The target is the small ribosomal subunit protein bS16 of Wolbachia pipientis: MAVKIRLARFGAKKRPFYRIVVADSRAPRDGRFIERIGQYDPMLPKDNKNRVVVKADRLKHWLSVGAQATERVMWFIKKGIVDLETESKKIEKKKVEKVQGQEA

The starting binder is an antibody Fv: VH: QVELVQSGAEVKKPGESLKISCKGSGYTFTDYVIGWVRQAPGKGLEWMGIIDAKYSLIRYSPSFQGQVTISADKSISTAYLQWSSLKASDTAMYYCARKLGSGKSFTFAYWGQGTLVTVSS VL: DIALTQPASVSGSPGQSITISCTGTSSDVLGYGSVSWYQQHPGKAPKLMIYEDSKRPSGVSNRFSGSKSGNTASLTISGLQAEDEADYYCSSFDFISGNLVFGGGTKLTVL

Folding the sequences together gives this model.
């Protein structure tokens, strides 16, 4: 089974808007998807923080289990538009104490 | 408590098949990824691959693609590592390990006790 | 193709601090992924000591600390004790290649 991370077109004619979704590659293009993990609004200015919005933890999870990102999604990652950095810079004592006591 | 219990040590000859197991307990098996890690005698740790049993997603290290089969039976919370034809170079300790939960780093927090596989003529 | 480089061995005396380094062979390997550290005593399974660069799991002594700067991560053990003698491995997942990588391991000897 192949799982893709791809853009799914939404929005009106001449007003493109995309969801970033995780889907089985064998599913119909207009079929159900496994998970929505973000959105891309190409009409927003390049420097607008809302132009590409991704749940980084969900993107990292799917990539780590072998989901295949499309060329466009990989481009967002490679150009740094999507920040995959872990929260190492934000680590606090309370977060460290949860790993063994919380098995989410 | 989370526990990973592996099948017992194996002594095999080249060319034989083998399937070793890793049974998870104390957690919802399909919520977590299981990985397999090899350690040849006196050597370091080598990642072999992972399985997400919920979606039947399997990823192999390039070094092990086509060399082994990773699988799971979610009805009994068990992951497997399988060879169709063992080689002497497959002699190693094999660990299964459970990744941290979704949204966490790719880190193996819980480890099985290991399965020693010895392949000799 | 991507590797994590560790010194083969380090040593220290009881009570001292030692540091084990872990450097990606590509300039941005560790920039995309967090680093984990594992301790392995002879004949035993590895034990997670540090995850997400500097977080300690519950039950791991605060004598163990982790840090990362650029493409190099460090594990520091303060107040060195005899039971710290073990092999130590760093690890990181490369989100571009999709490969999990372990360092080659560092043997810590307590003198």
């Amino acid at each position: 089974m192949a799982v893709k991370i791809r853009l799914a077109r939404f929005g009106a004619k001449k007003r493109p808007f995309y969801r970033i979704v995780v889907a089985d590659s064998r599913a119909p293009r207009d079929g159900r998807f496994i998970e929505r993990i973000g959105q891309y609004d190409p009409m927003l200015p390049k420097d607008n923080k809302n132009r590409v919005v991704v749940k980084a933890d969900r993107l990292k999870h799917w990539l780590s289990v072998g989901a295949q990102a499309t060329e466009r999604v990989m481009w967002f990652i490679k150009k740094g538009i999507v920040d995959l950095e872990t929260e190492s810079k934000k680590i606090e004592k309370k977060k460290v104490e949860k790993v063994q006591g919380q098995e989410a | 408590q989370v526990e990973l219990v592996q099948s017992g040590a194996e002594v095999k000859k080249p060319g034989e098949s083998l399937k070793i197991s890793c049974k998870g307990s104390g957690y919802t098996f399909t919520d977590y990824v299981i990985g397999w890690v090899r350690q040849a005698p006196g050597k370091g740790l080598e990642w072999m691959g992972i399985i997400d049993a919920k979606y039947s997603l399997i990823r192999y290290s390039p070094s092990f693609q086509g060399q082994v089969t990773i699988s799971a039976d979610k009805s009994i919370s068990t992951a497997y590592l399988q060879w169709s034809s063992l080689k002497a170079s497959d002699t190693a300790m094999y660990y299964c390990a459970r990744k941290l939960g979704s949204g966490k780093s790719f880190t193996f927090a819980y480890w099985g006790q290991g399965t020693l596989v010895t392949v000799s003529s | 193709d991507i590797a994590l480089t560790q010194p083969a061995s380090v040593s220290g005396s009881p009570g001292q601090s030692i540091t084990i380094s872990c450097t990606g062979t590509s300039s941005d390997v560790l920039g995309y992924g967090s680093v984990s550290w594992y301790q392995q005593h002879p004949g035993k399974a590895p034990k997670l000591m540090i995850y997400e660069d500097s977080k300690r799991p519950s039950g791991v002594s605060n004598r163990f600390s982790g840090s990362k700067s650029g493409n190099t991560a460090s594990l520091t053990i303060s107040g060195l004790q005899a039971e710290d003698e073990a092999d130590y491995y760093c690890s990181s997942f490369d989100f571009i290649s999709g490969n999990l990588v372990f360092g080659g391991g560092t043997k810590l000897t307590v003198l």

Binder residues are marked HC (heavy chain) or LC (light chain) and numbered sequentially along each chain; unmarked residues belong to the target. The site centres on a target helix bearing Lys60, Trp62, Leu63, Ser64 and Val65. At the start, CDR-H2 covers Trp62 and Val65, while CDR-L3 lies against Lys60, Leu63 and Ser64. Every structure and outcome here is a computed prediction, with no laboratory measurement behind it.

## Round 1: LC 100

What does LC Leu100Trp, a larger aromatic side chain in CDR-L3, do?

Result: The design ranks better and becomes the reference, the running best on which edits are made. Leucine has no consistent contact, whereas tryptophan rests against Ser64 and hydrogen-bonds to its backbone. The indole plausibly supplies both reach and a hydrogen-bond donor.

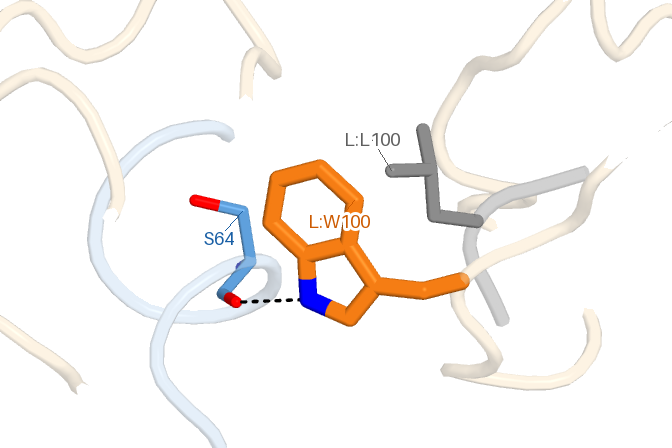
LC Leu100Trp beside Ser64, with the old side chain gray, the new one orange and the target blue. Here and below, any dashes link polar atoms that lie close in one sampled model; a bond that most other predictions lack is treated as absent in the text.

## Round 2: HC 101 and 104

What if HC Gly101Lys + Lys104Ser moves a positive charge along CDR-H3?

Result: The ranking hardly changes, so the reference stays. HC Ser104 meets Lys60 where lysine had no stable partner, but HC Lys101 loses glycine's faint touch on His61. Gains and losses elsewhere in the shifted pose may cancel.

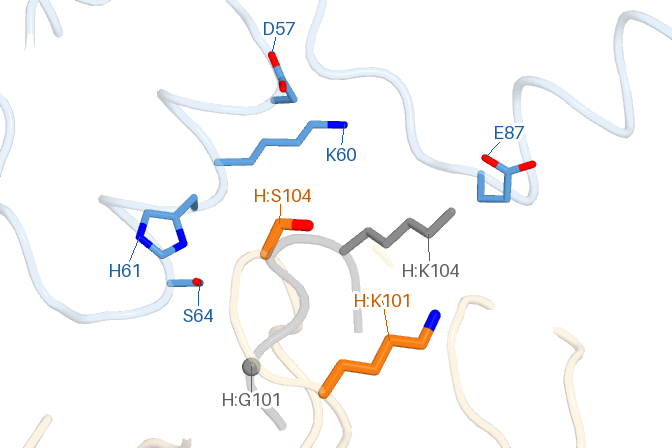
HC Gly101Lys + Lys104Ser with Asp57, Lys60, His61, Ser64 and Glu87.

## Round 3: LC 93

How does LC Phe93Leu, which removes a CDR-L3 ring, fare?

Result: It ranks about level and is not kept. Phenylalanine contacts Leu63 and Ser64; leucine contacts Lys60 and Ser64 as the binder resettles. A smaller hydrophobic side chain seems adequate here.

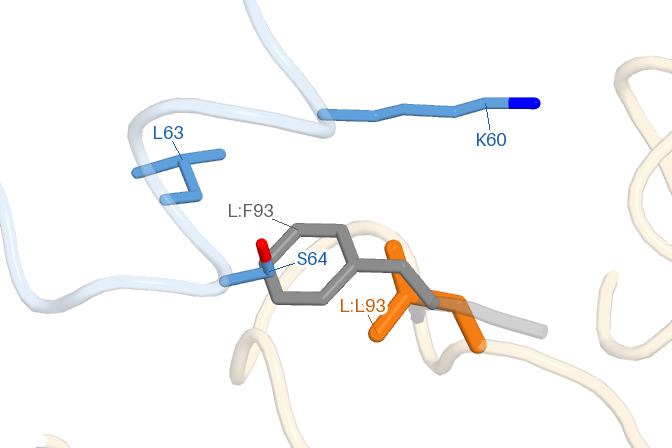
LC Phe93Leu with Lys60, Leu63 and Ser64.

## Round 4: HC 104

What does HC Lys104Ser do alone?

Result: Little changes in rank, and the reference stands. In an altered pose, serine hydrogen-bonds to Ser88 and Glu92, which lysine did not. Such bonds may only repay the cost of displacing water.

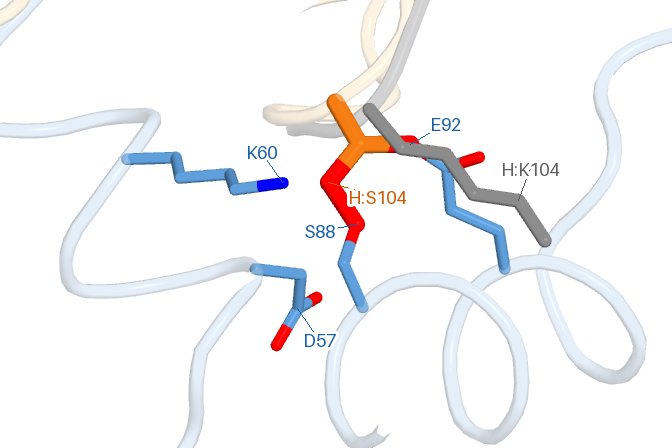
HC Lys104Ser with Asp57, Lys60, Ser88 and Glu92, the old binder overlaid on the new pose.

## Round 5: A ring at HC 104

How does HC Lys104Tyr compare?

Result: It probably ranks worse and is set aside. Unlike lysine, tyrosine leans on Ser88 and Val96, and the pose moves. These added contacts do not explain the apparent decline.

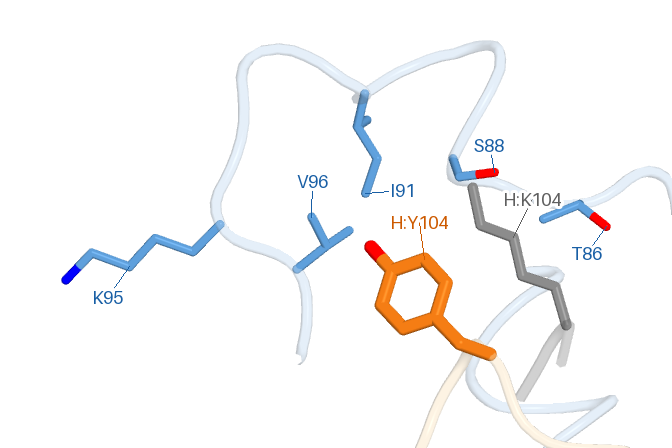
HC Lys104Tyr with Thr86, Ser88, Ile91, Lys95 and Val96, the old binder overlaid on the new pose.

## Round 6: LC 100 again

What happens with a small polar residue, LC Trp100Ser?

Result: This probably ranks worse, so tryptophan stays. Serine keeps neither the packing on Ser64 nor the bond to its backbone. Together with the leucine variant, this suggests that neither polarity nor a hydrophobic side chain alone replaces the indole.

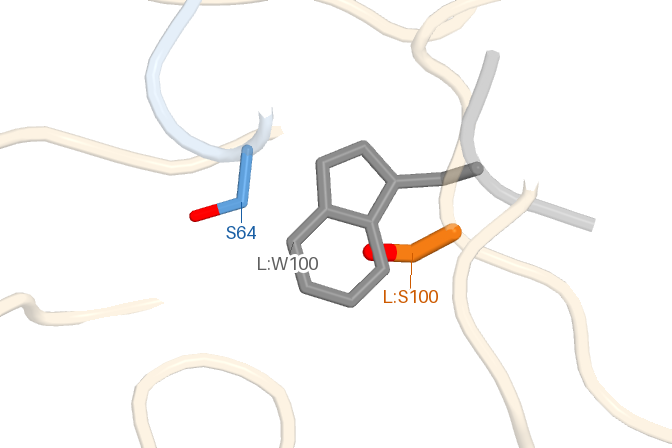
LC Trp100Ser beside Ser64.

## Round 7: HC 33 and 104

What comes of editing CDR-H1 and CDR-H3 together, with HC Val33Pro + Lys104Ser?

Result: The pair ranks better, and both edits enter the reference. Proline touches Val65 just as valine did, while serine replaces an unengaged lysine and hydrogen-bonds to Asp57 in a new pose. Since serine alone was neutral, proline seems to matter, by itself or in partnership, perhaps by stiffening its loop.

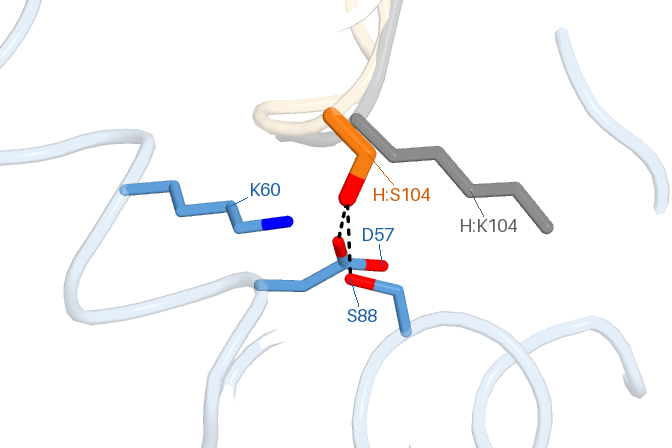
HC Lys104Ser with Asp57, Lys60 and Ser88, the old binder overlaid on the new pose.

## Round 8: LC 31

What does a positive charge in CDR-L1, LC Gly31Arg, change?

Result: The rank is much the same, and glycine stays. Arginine turns a glancing contact with Glu85 into a salt bridge. Desolvating the charges and ordering a long side chain may offset that attraction.

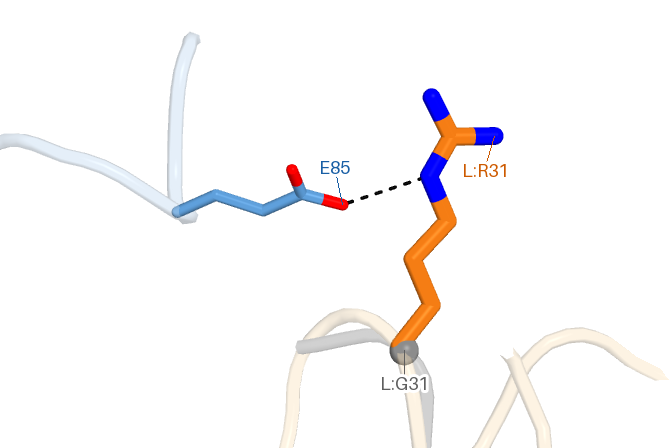
LC Gly31Arg beside Glu85.

## Round 9: HC 105

How does CDR-H3 respond to the bulk of HC Ser105Trp?

Result: The variant ranks worse and is dropped. Neither residue holds a contact with the target, but the binder moves, separating HC Ser104 from Asp57 and LC Tyr32 from Leu84. The large ring may disturb the interface indirectly.

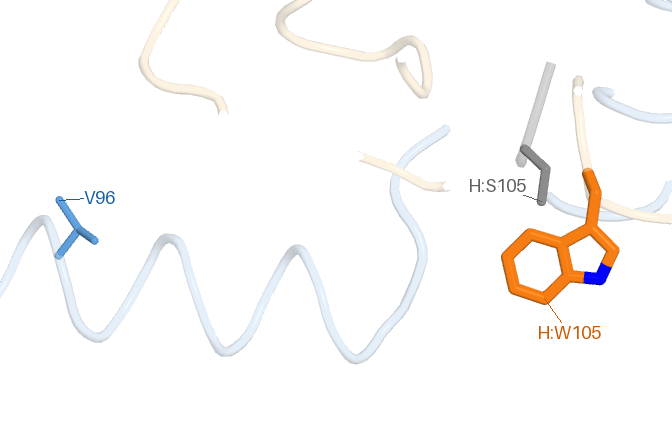
HC Ser105Trp with Val96.

## Round 10: LC 32

What follows from exchanging rings in CDR-L1 with LC Tyr32His?

Result: Histidine ranks worse, so tyrosine remains. Tyrosine lies against Leu84 and bonds to Lys60 through its own backbone; histidine only grazes Lys60. LC Trp100 also loses its bond to Ser64, suggesting that the larger ring helps seat the light chain.

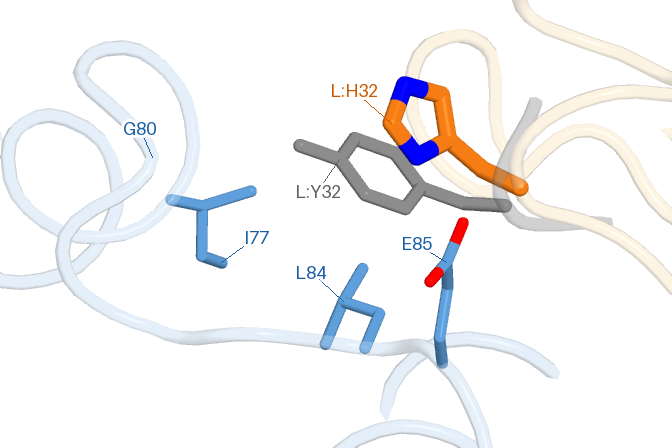
LC Tyr32His with Ile77, Gly80, Leu84 and Glu85.

## Round 11: HC 99 and 100

What if HC Lys99Ile + Leu100Glu makes CDR-H3 more negative?

Result: It ranks worse than the reference, which is retained. Lysine's contact with Val65 and leucine's with Val99 vanish, and neither replacement finds a lasting partner. Lost packing or altered charge could be responsible, and the two edits cannot be judged separately.

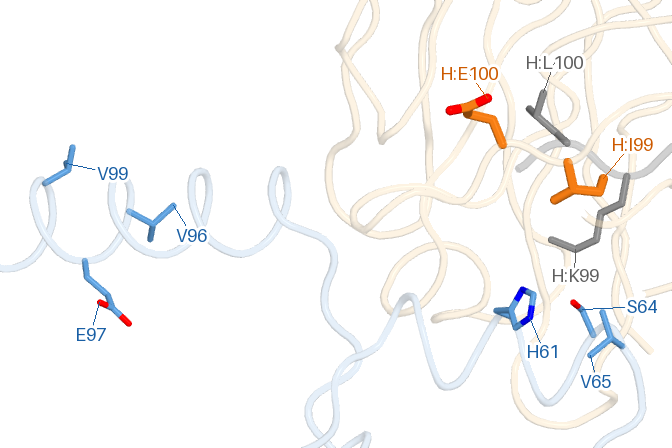
HC Lys99Ile + Leu100Glu with His61, Ser64, Val65, Val96, Glu97 and Val99.

## Round 12: HC 50

Does swapping isomers in CDR-H2, HC Ile50Leu, matter?

Result: Leucine ranks worse and is not adopted. Both side chains touch Val65, but the pose changes, and HC Pro33 leaves Val65 while HC Arg59 leaves Gly66. Isoleucine's branching may let these residues fit together.

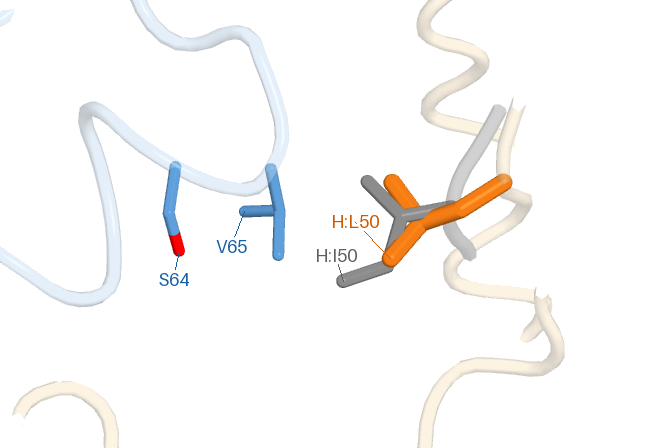
HC Ile50Leu with Ser64 and Val65.

## Round 13: HC 100 and 110

Where does the more polar pair HC Leu100Asn + Tyr110Arg land?

Result: It ranks worse, and neither edit is kept. Leucine's packing on Val99 and tyrosine's bond to the Gln100 backbone disappear, with no steady contact from either new residue. The HC Ser104 bond to Asp57 also breaks. Either edit could account for the decline.

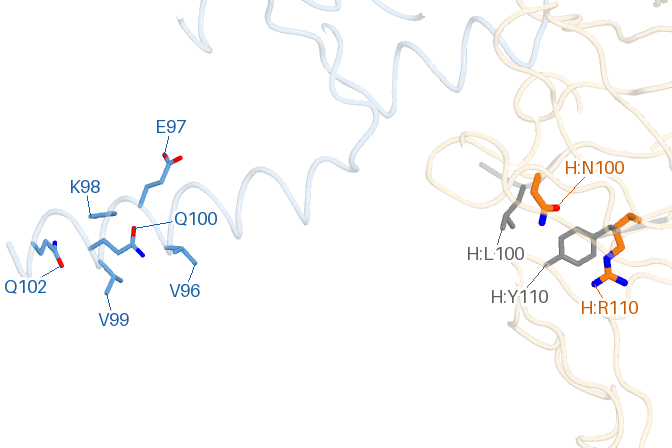
HC Leu100Asn + Tyr110Arg with Val96, Glu97, Lys98, Val99, Gln100 and Gln102.

## Round 14: HC 101

What does HC Gly101Lys do on the current reference?

Result: It ranks better and is carried forward. Glycine only brushes Glu97 and lysine only brushes His61, so direct contact explains little. However, HC Ser102 and the HC Gly103 backbone gain hydrogen bonds to Asp57, so lysine may favor a loop shape facing that acid. Its neutral showing in round 2, without HC Pro33, suggests that context matters.

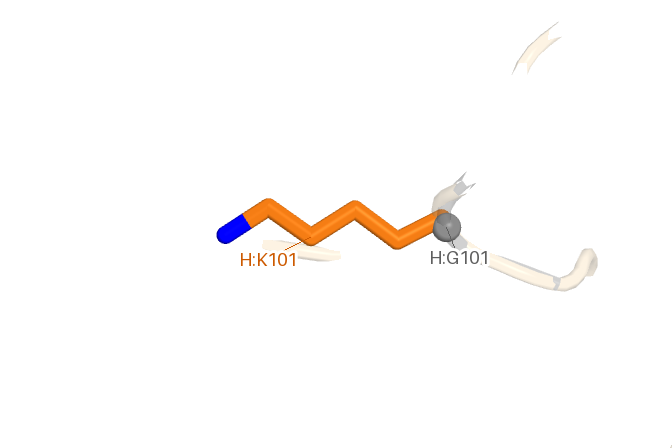
HC Gly101Lys, with the old binder overlaid on the new pose and no target residue near enough to draw.

## What the target wants

The best design combines LC Leu100Trp with HC Val33Pro + Gly101Lys + Lys104Ser. It ranks far better than the start, and its interface is predicted with moderate confidence.

Its sequence is: VH: QVELVQSGAEVKKPGESLKISCKGSGYTFTDYPIGWVRQAPGKGLEWMGIIDAKYSLIRYSPSFQGQVTISADKSISTAYLQWSSLKASDTAMYYCARKLKSGSSFTFAYWGQGTLVTVSS VL: DIALTQPASVSGSPGQSITISCTGTSSDVLGYGSVSWYQQHPGKAPKLMIYEDSKRPSGVSNRFSGSKSGNTASLTISGLQAEDEADYYCSSFDFISGNWVFGGGTKLTVL

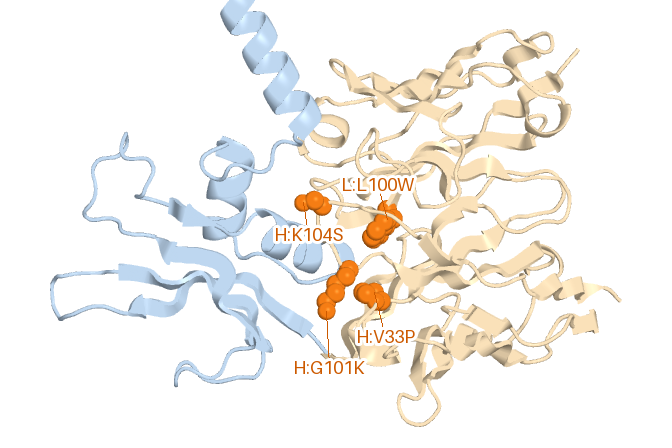
The final complex, with the target pale blue, the binder pale orange and side chains changed from the start as orange spheres.

The predictions favor close hydrophobic cover of the target helix: HC Pro33, HC Ile50 and HC Leu57 around Val65, HC Tyr55 on Trp62, and HC Phe106 and LC Phe95 against Lys60. They prefer tryptophan at LC 100 to reach the Ser64 backbone and tyrosine at LC 32 against Leu84, while LC 93 accepts phenylalanine or leucine. Asp57 is met by small hydrogen-bonding residues at HC 102 to 104, with lysine favored at HC 101 in this setting.

They disfavor tryptophan at HC 105, probably tyrosine at HC 104, leucine at HC 50, and the paired edits that replace HC Leu100 with a polar residue. An added salt bridge or hydrogen bond does not reliably raise the rank, so judge each edit by what happens across the whole modelled interface.